Nanobody substitutions against the cell division protein SepF

The target was the cell division protein SepF from environmental samples, possibly a single domain of it.

Target sequence: MIVHRAVLDDITGIPDILDWLSDGDIVILEMSRLLTAETELKMAVDKIQSFVEADMAGEVIRLGQSRLLLLPSTFDISEGESFAY

Starting nanobody, numbered sequentially along the chain: QVQLVESGGGLVQAGGSLRLSCAASGFTNRLFTRGWYRQAPGKEREFVAAINWFGVSTYYADSVKGRFTISRDNAKNTVYLQMNSLKPEDTAVYYCAVSRRFIALTPSEYDYWGQGTQVTVSS

In silico complex, binder last:
């Protein structure tokens, strides 16, 4: 199991990301290059959500301001709690 | 589980302004769209505005474009609706809602709804 860190340049990069997830790997995906290209950003997120959430029962989770955390079905995420200092 | 609480509604004269707030609690990192809807008595719930969590896409109903501005404060897990140049026809209960979808423009696409806040615009 590998954690991949990748940058999505355009929608043509999605198949490789989905292949990693199909292998049971985790992906941290930087979306910042698409944030000024609204139509392509929508297409990319729709494709990723459809495959990850609908097809493989995984999770698509917002990470920070411009990233997605993509989890295959074998992983869950704990709800975050605030930790007091 | 996510809960939404609207605030900032009230009575205002035509031409005035209000700012609505919607504070979210619970785990929201699966949610990509926040929106505002409104419902006047005897009418169906109507889309007002939406913003995705990345902040790059804002959508407005034609009836509010140029007068209303949606914005977000991620640190407070809060979305705002700045309503300027209010008209009597803006009188409604305003609901905030959130969706797992990157873009959600119909009520069925929204997963969680607030209880609503009344906005009344007098002439």
């Amino acid at each position: 199991m590998i954690v991949h860190r990748a940058v999505l340049d355009d929608i043509t990069g999605i198949p490789d990301i989905l292949d990693w997830l199909s292998d049971g790997d985790i992906v941290i995906l930087e979306m910042s290059r698409l944030l000024t290209a609204e139509t392509e950003l929508k297409m990319a997120v729709d494709k990723i959500q459809s495959f990850v959430e609908a097809d493989m029962a995984g999770e698509v989770i917002r990470l920070g301001q411009s990233r997605l955390l993509l989890l295959p079905s074998t992983f869950d995420i704990s709800e975050g709690e605030s930790f007091a200092y | 589980q996510v809960q939404l609480v609207e605030s900032g509604g009230g009575l205002v004269q035509a031409g005035g302004s209000l700012r609505l707030s919607c504070a979210a609690s619970g785990f929201t990192n699966r949610l990509f769209t926040r929106g505002w809807y409104r419902q006047a008595p005897g009418k169906e719930r109507e889309f007002v505005a939406a913003i995705n969590w990345f902040g790059v896409s804002t959508y407005y109903a034609d009836s509010v474009k140029g007068r209303f501005t949606i914005s977000r404060d991620n640190a407070k897990n809060t979305v705002y609706l700045q309503m300027n140049s209010l008209k009597p026809e803006d009188t409604a209960v305003y609901y905030c809602a959130v969706s797992r979808r990157f873009i959600a423009l119909t009520p069925s696409e929204y997963d969680y709804w607030g209880q609503g806040t009344q906005v009344t615009v007098s002439s």

All structures and binding effects described here were predicted by computation, and none was measured.

The first design, F32N in the nanobody's CDR1, was predicted to bind about as well as the starting sequence. Phe32 had rested against the target's Val60, Arg62 and Leu68, whereas the smaller, polar Asn only grazed Gln49 and Arg62. The nanobody settled into a different position, losing the hydrogen bonds from its Asn29 to target Arg62 but gaining, among other contacts, a salt bridge from its Arg101 to target Asp46. Gains and losses may have cancelled, and the starting sequence remained the parent.

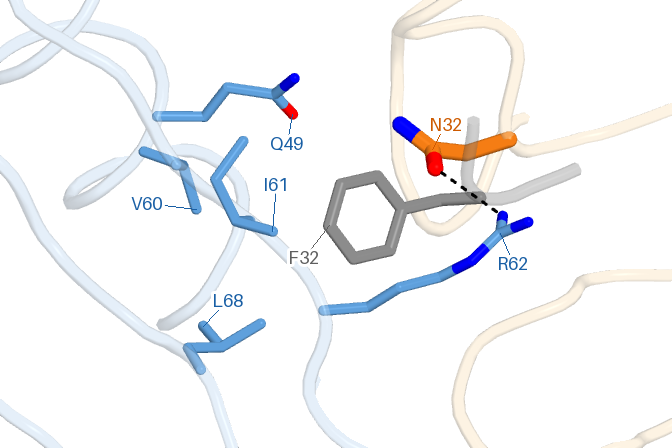
F32N, with the old side chain in gray, the new one in orange, and target residues Gln49, Val60, Ile61, Arg62 and Leu68 in blue. Dashes in these pictures mark polar contacts in a single prediction; only those that persist from model to model count as bonds in the text.

S57T, in CDR2, left predicted binding essentially unchanged. Ser57 had touched the target's helical Glu38 and formed a hydrogen bond with it. Thr kept the hydroxyl group and did the same, so its extra methyl seemed to add nothing, and it was not adopted.

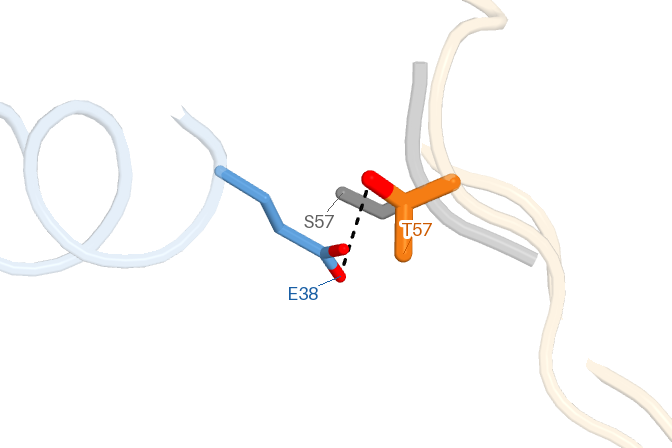
S57T beside target Glu38.

With F54Y, also in CDR2, the prediction again matched that of the parent sequence. Phe54 had lain against the target's Leu35 and Ser66, and Tyr kept Leu35 while trading Ser66 for the neighboring Gln65. The added hydroxyl found no hydrogen bond partner on the target, and Phe stayed.

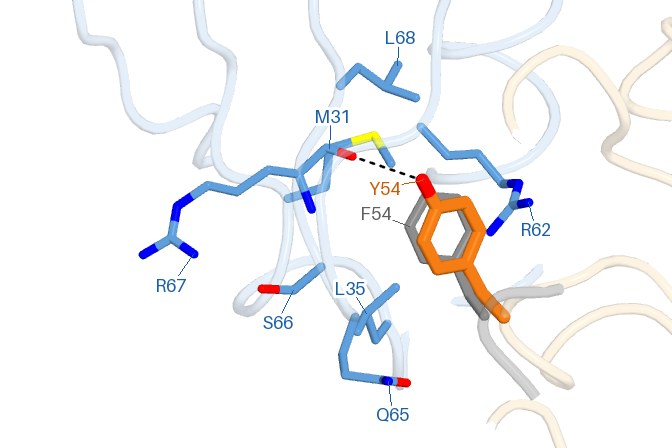
F54Y with nearby target residues, including Leu35, Gln65 and Ser66.

The CDR1 substitution N29I was predicted to bind no better or worse. Asn29 had held the target's Arg62 through both a backbone-to-backbone hydrogen bond and its polar side chain. Ile kept the backbone bond and replaced the other with nonpolar contact to target Ile61, while the nanobody's Phe27 picked up target Ser78. This looked like an even trade, and the parent sequence was retained.

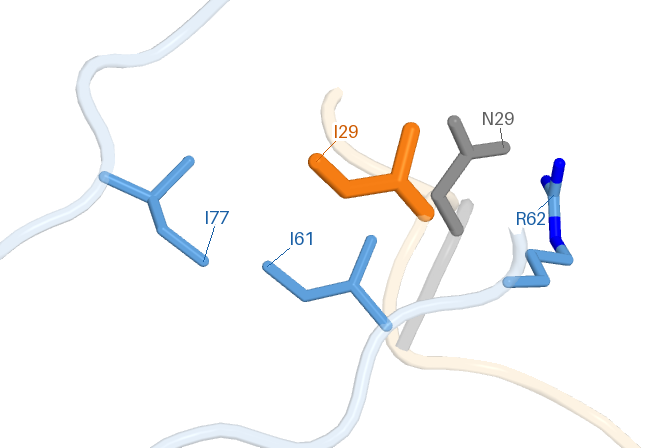
N29I with target Ile61, Arg62 and Ile77.

V56M/R100Q/F102T changed CDR2 and CDR3 together and was predicted to bind worse. In the parent sequence, Val56 had touched target Leu35, Arg100 had made a backbone hydrogen bond to target Gln49, and Phe102 had covered the target helix at Leu41, Lys42 and Val45. The variant could not be placed reliably, so its contacts were unknown. A polar Thr may have suited that largely hydrophobic patch poorly, but no single substitution could be blamed, and all three were dropped.

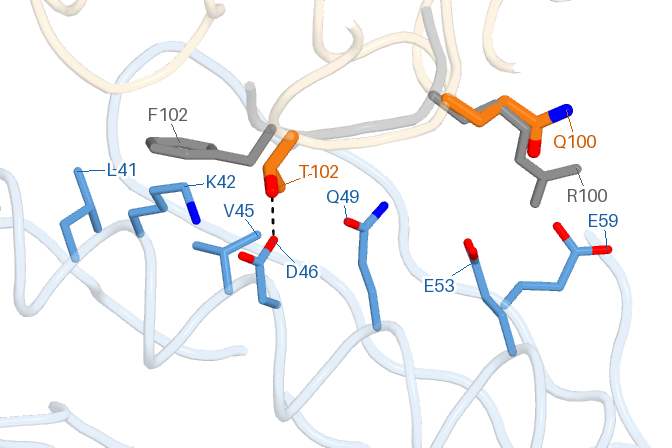
F102T and R100Q with target residues including Leu41, Lys42, Val45, Gln49 and Glu53.

F27Y, in CDR1, made no real difference to predicted binding. Either ring leaned against Ile77 and Glu79 in a loop near the target's C terminus. The nanobody's Asn29 lost its side-chain hydrogen bond to target Arg62, further evidence that this bond was dispensable. Phe27 was kept.

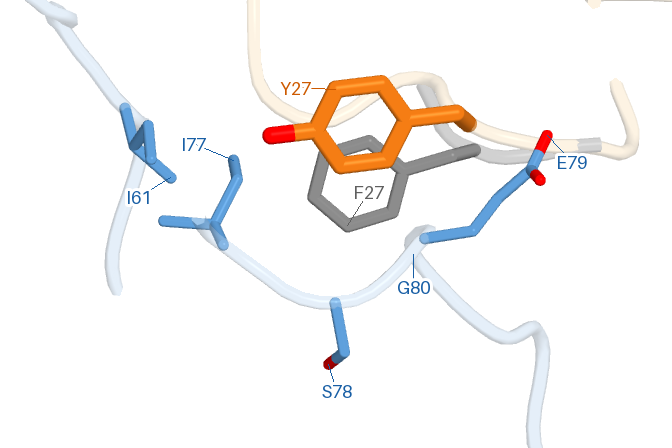
F27Y next to the target's Ile61 and the stretch from Ile77 to Gly80.

The design carrying R100K in CDR3 was predicted to bind much like the parent sequence. Lys preserved both the positive charge of Arg and its backbone hydrogen bond to target Gln49, and it added a salt bridge to target Glu53. Such pairs can bring little net gain when water competes for the charges, which may have been the case here. The substitution was set aside.

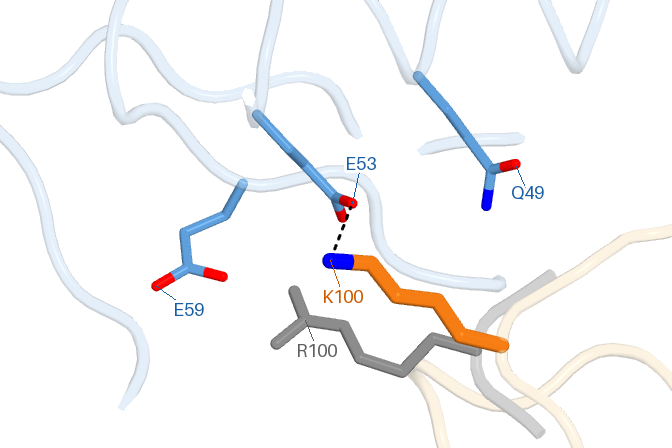
R100K with target Gln49, Glu53 and Glu59.

F54P came out level with the parent sequence in predicted binding. Where Phe had met the target's Leu35 and Ser66, the compact Pro met Leu35 and Leu41. The adjacent nanobody Trp53 took up contact with target Ser66 and Arg67, while the nanobody's Ser57 fitted less closely against Glu38. Position 54 apparently did not need an aromatic ring, though Pro was not carried forward.

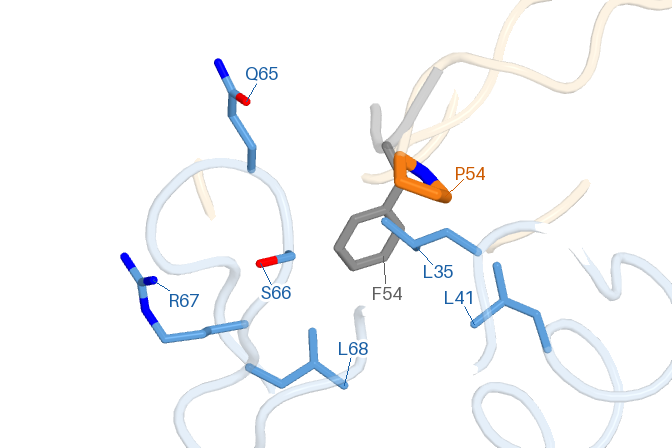
F54P among target residues including Leu35, Leu41, Ser66 and Arg67.

For N29A/R30W/F102W, spanning CDR1 and CDR3, the prediction was worse binding. No dependable model of the complex emerged, leaving only the old contacts to reason from. Ala removed the side chain with which Asn29 had bonded to target Arg62, and Trp30 could not reproduce the salt bridge from Arg30 to target Glu59. Trp102 brought a still larger ring to the target's Leu41, Lys42 and Val45. Lost charge pairing or crowding could have been responsible, and the design was discarded.

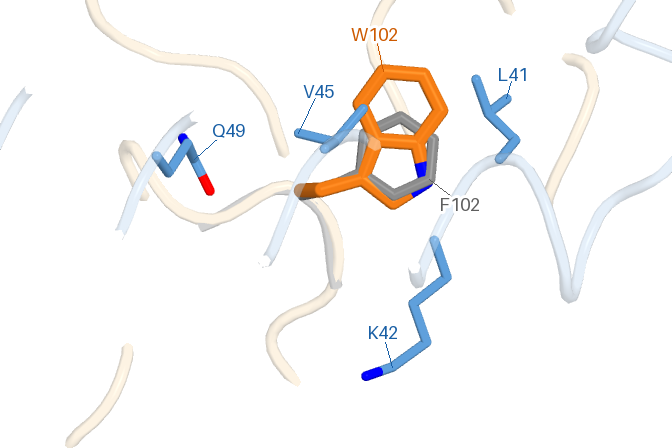
F102W, overlaid on the parent's pose, with target Leu41, Lys42, Val45 and Gln49.

N29Y was predicted to bind about equally well as the parent sequence. Like Ile before it, Tyr gave up Asn's side-chain hydrogen bond to target Arg62, lay against Ile61 and preserved the backbone pairing with Arg62. The position seemed to have room for a ring without rewarding one, so Asn remained.

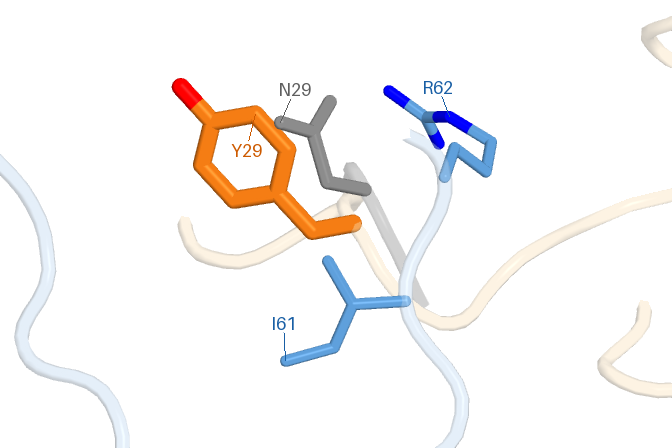
N29Y beside target Ile61 and Arg62.

N29T likewise had no appreciable effect on predicted binding and was not kept. Of Asn's interactions, Thr retained only the backbone bond to target Arg62, and it gained no contact with Ile61. Because that bond was common to Asn, Ile, Tyr and Thr, the main chain probably mattered more here than the side chain.

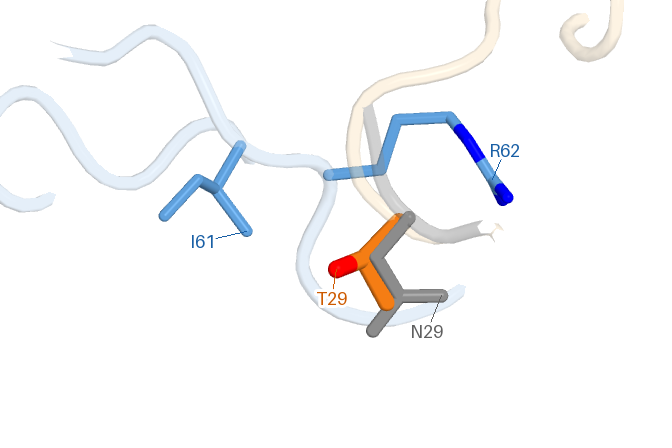
N29T with target Ile61 and Arg62.

Y59L, in CDR2, was predicted to leave binding about where it was. Tyr59 had formed a hydrogen bond with target Glu38, while Leu, shorter and lacking a hydroxyl, made no lasting contact with SepF. A new backbone hydrogen bond from the nanobody's Phe102 to target Gln49 may have compensated. The parent sequence stood.

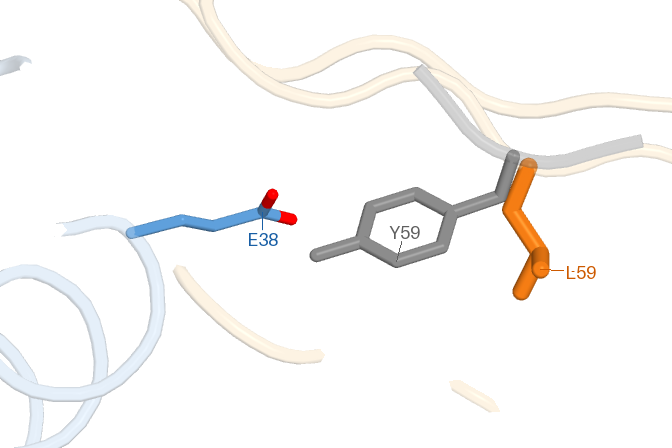
Y59L near target Glu38.

The CDR3 substitution F102V was predicted to bind better. Val kept the hydrophobic contacts that Phe had made with the target's Leu41 and Val45 but let go of Lys42. On either side of it, the nanobody's Arg101 gained a salt bridge to target Asp46 and its Ile103 reached target Glu38, although its Phe32 lost touch with Val60. A smaller side chain that was still nonpolar may have let the loop sit more snugly along the helix. This design became the parent sequence.

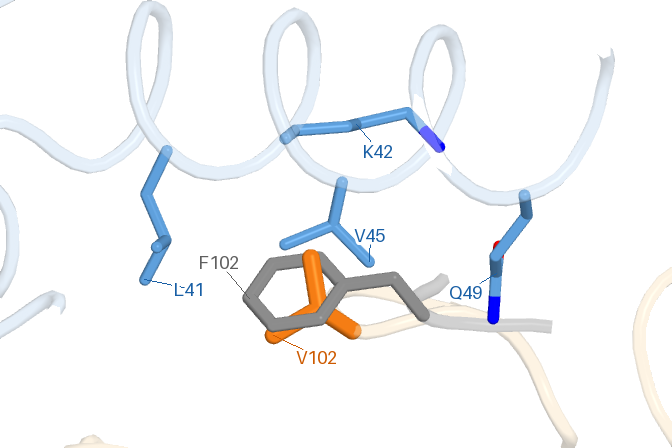
F102V against target Leu41, Lys42, Val45 and Gln49.

W53Q/F54L/V56G, all in CDR2, was predicted to bind better than the new parent sequence. Gln53 lay against target Arg62 as Trp had. In the parent's model, Phe54 had spread across the target's Met31, Leu35, Leu41, Leu68 and the stretch from Gln65 to Arg67, whereas Leu54 touched Leu41, Arg62 and Ser66. Neither Val nor Gly at position 56 held a persistent contact, and the nanobody's Thr28 lost a backbone hydrogen bond to Arg62.

These contacts did not explain the gain. A slimmer loop may have fitted more easily, but the credit could not be divided among the substitutions, and all three passed into the parent sequence.

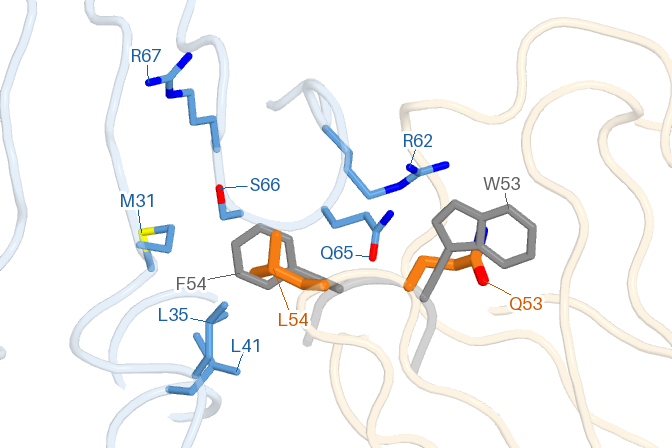
F54L and W53Q with target residues including Met31, Leu35, Leu41, Arg62 and Ser66.

Next came L54E/G55S/R101N, in CDR2 and CDR3, which was predicted to bind far worse. The complex was too uncertain for new contacts to be read. Glu put a negative charge where Leu54 had met the target's Leu41, Arg62 and Ser66, a partly hydrophobic site. Ser replaced Gly55, whose backbone had paired with that of target Gln65, perhaps in a shape that only Gly adopts easily. Asn removed the charge of Arg101, which had bridged to target Asp46 and also bonded to Gln49. Any of these could have hurt, and none was retained.

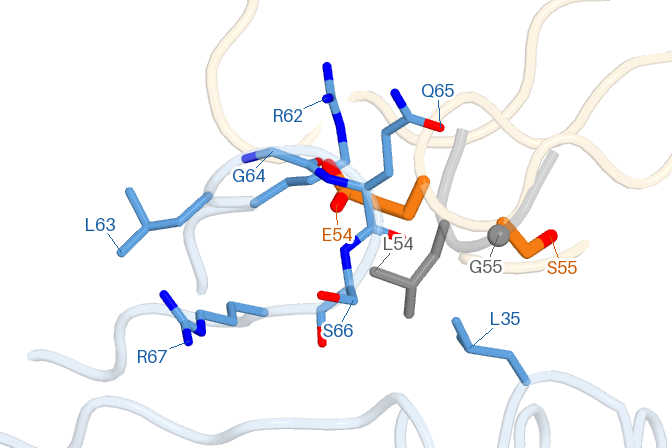
L54E and G55S, overlaid on the parent's pose, with target Leu35 and the segment from Arg62 to Arg67.

N29D/L31G/R100L, in CDR1 and CDR3, was predicted to bind much worse than the parent sequence. Asn29 and Leu31 had both made hydrogen bonds to target Arg62 involving the backbone, but Asp29 drifted out of contact and Gly31 only brushed it. Leu100 kept the backbone bond to target Gln49 while losing Arg's salt bridge to Glu53.

The nanobody also moved, taking its Phe27 off the target's Ile61, Ile77 and Glu79. Its Val102 and Ile103 made new contacts with the target helix, but these apparently could not offset the loosening of CDR1. Which substitution caused the movement was unresolved, and the parent sequence was left as it was.

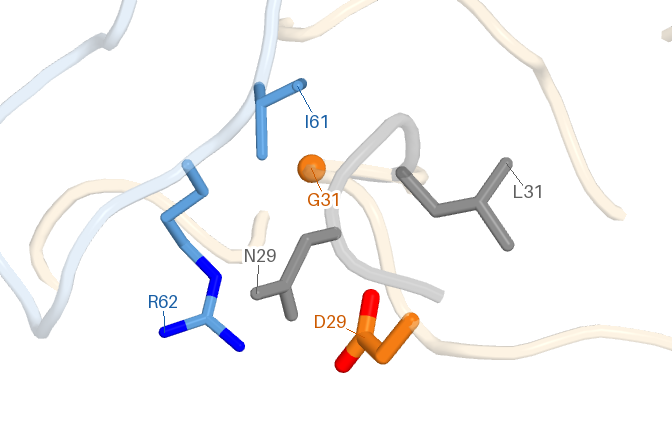
N29D and L31G beside target Ile61 and Arg62.

Q53L, in CDR2, was predicted to bind better and was carried forward. Leu lay against target Arg62, just as Gln had, and the nanobody's Ile103 gained a backbone hydrogen bond to target Lys42. Leu may have suited the hydrocarbon stem of Arg62 better than the polar Gln did. Trp had been nonpolar too, but it was never compared with Leu in the same background.

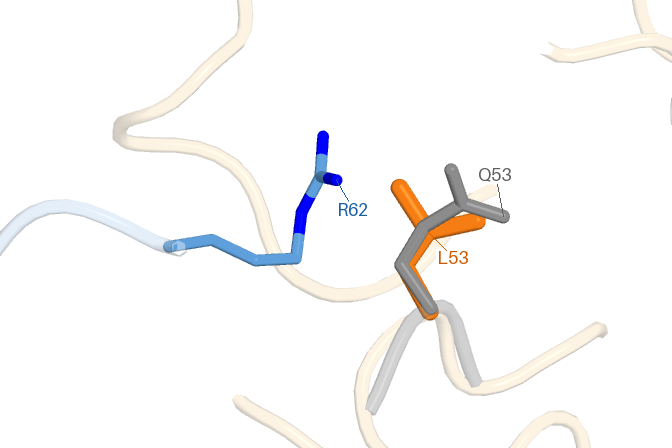
Q53L against target Arg62.

That design was the best overall, differing from the start by W53L/F54L/V56G/F102V. It was predicted to bind far better than the starting nanobody, with moderate confidence in the modelled interface.

Final sequence: QVQLVESGGGLVQAGGSLRLSCAASGFTNRLFTRGWYRQAPGKEREFVAAINLLGGSTYYADSVKGRFTISRDNAKNTVYLQMNSLKPEDTAVYYCAVSRRVIALTPSEYDYWGQGTQVTVSS

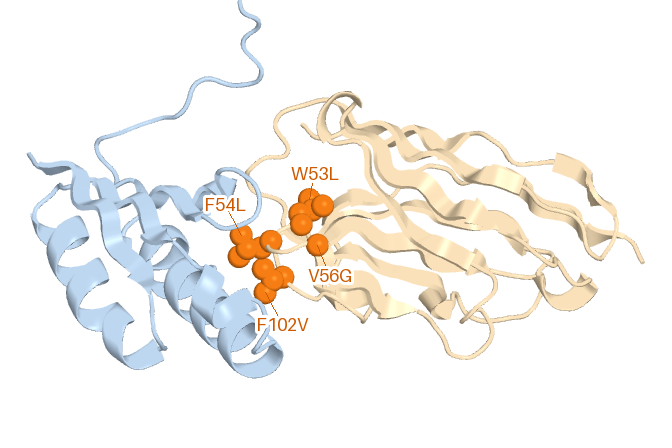
The final complex, with SepF in pale blue, the nanobody in pale orange and the side chains that differ from the start as orange spheres.

Against SepF, the predictions favored medium-sized aliphatic side chains in CDR2 and CDR3. The clearest cases, each tested alone, were Val over Phe at nanobody position 102, facing the target helix around Val45, and Leu over Gln at 53, facing target Arg62. Leu54, which ended up against the target's Met31, Ser66 and Leu68, and Gly56 were favored only as part of a group.

The rest of the modelled interface rested on contacts worth preserving. Nanobody positions 29 and 31 held target Arg62 through the backbone, with several side chains tolerated at 29, and Gly55 paired with the backbone of target Gln65. An aromatic ring at 27 covered target Ile77, and Phe32, though replaceable, covered Leu68. Among the charged residues, the nanobody's Arg30 met target Glu59, Arg100 met Glu53, and Glu109 met Lys42, while its Arg101 bonded to Gln49 and its Ile103 lay along Glu38 and Lys42.

The predictions gave no reward for an added hydroxyl at nanobody position 27 or 54. They disfavored combinations that placed Thr or Trp at 102, put Glu at 54 with Ser at 55, or pulled CDR1 away from target Arg62. Each of those designs also removed a nanobody Arg at 30, 100 or 101, so although no single cause was isolated, keeping positive charge at those positions was the choice the predictions supported.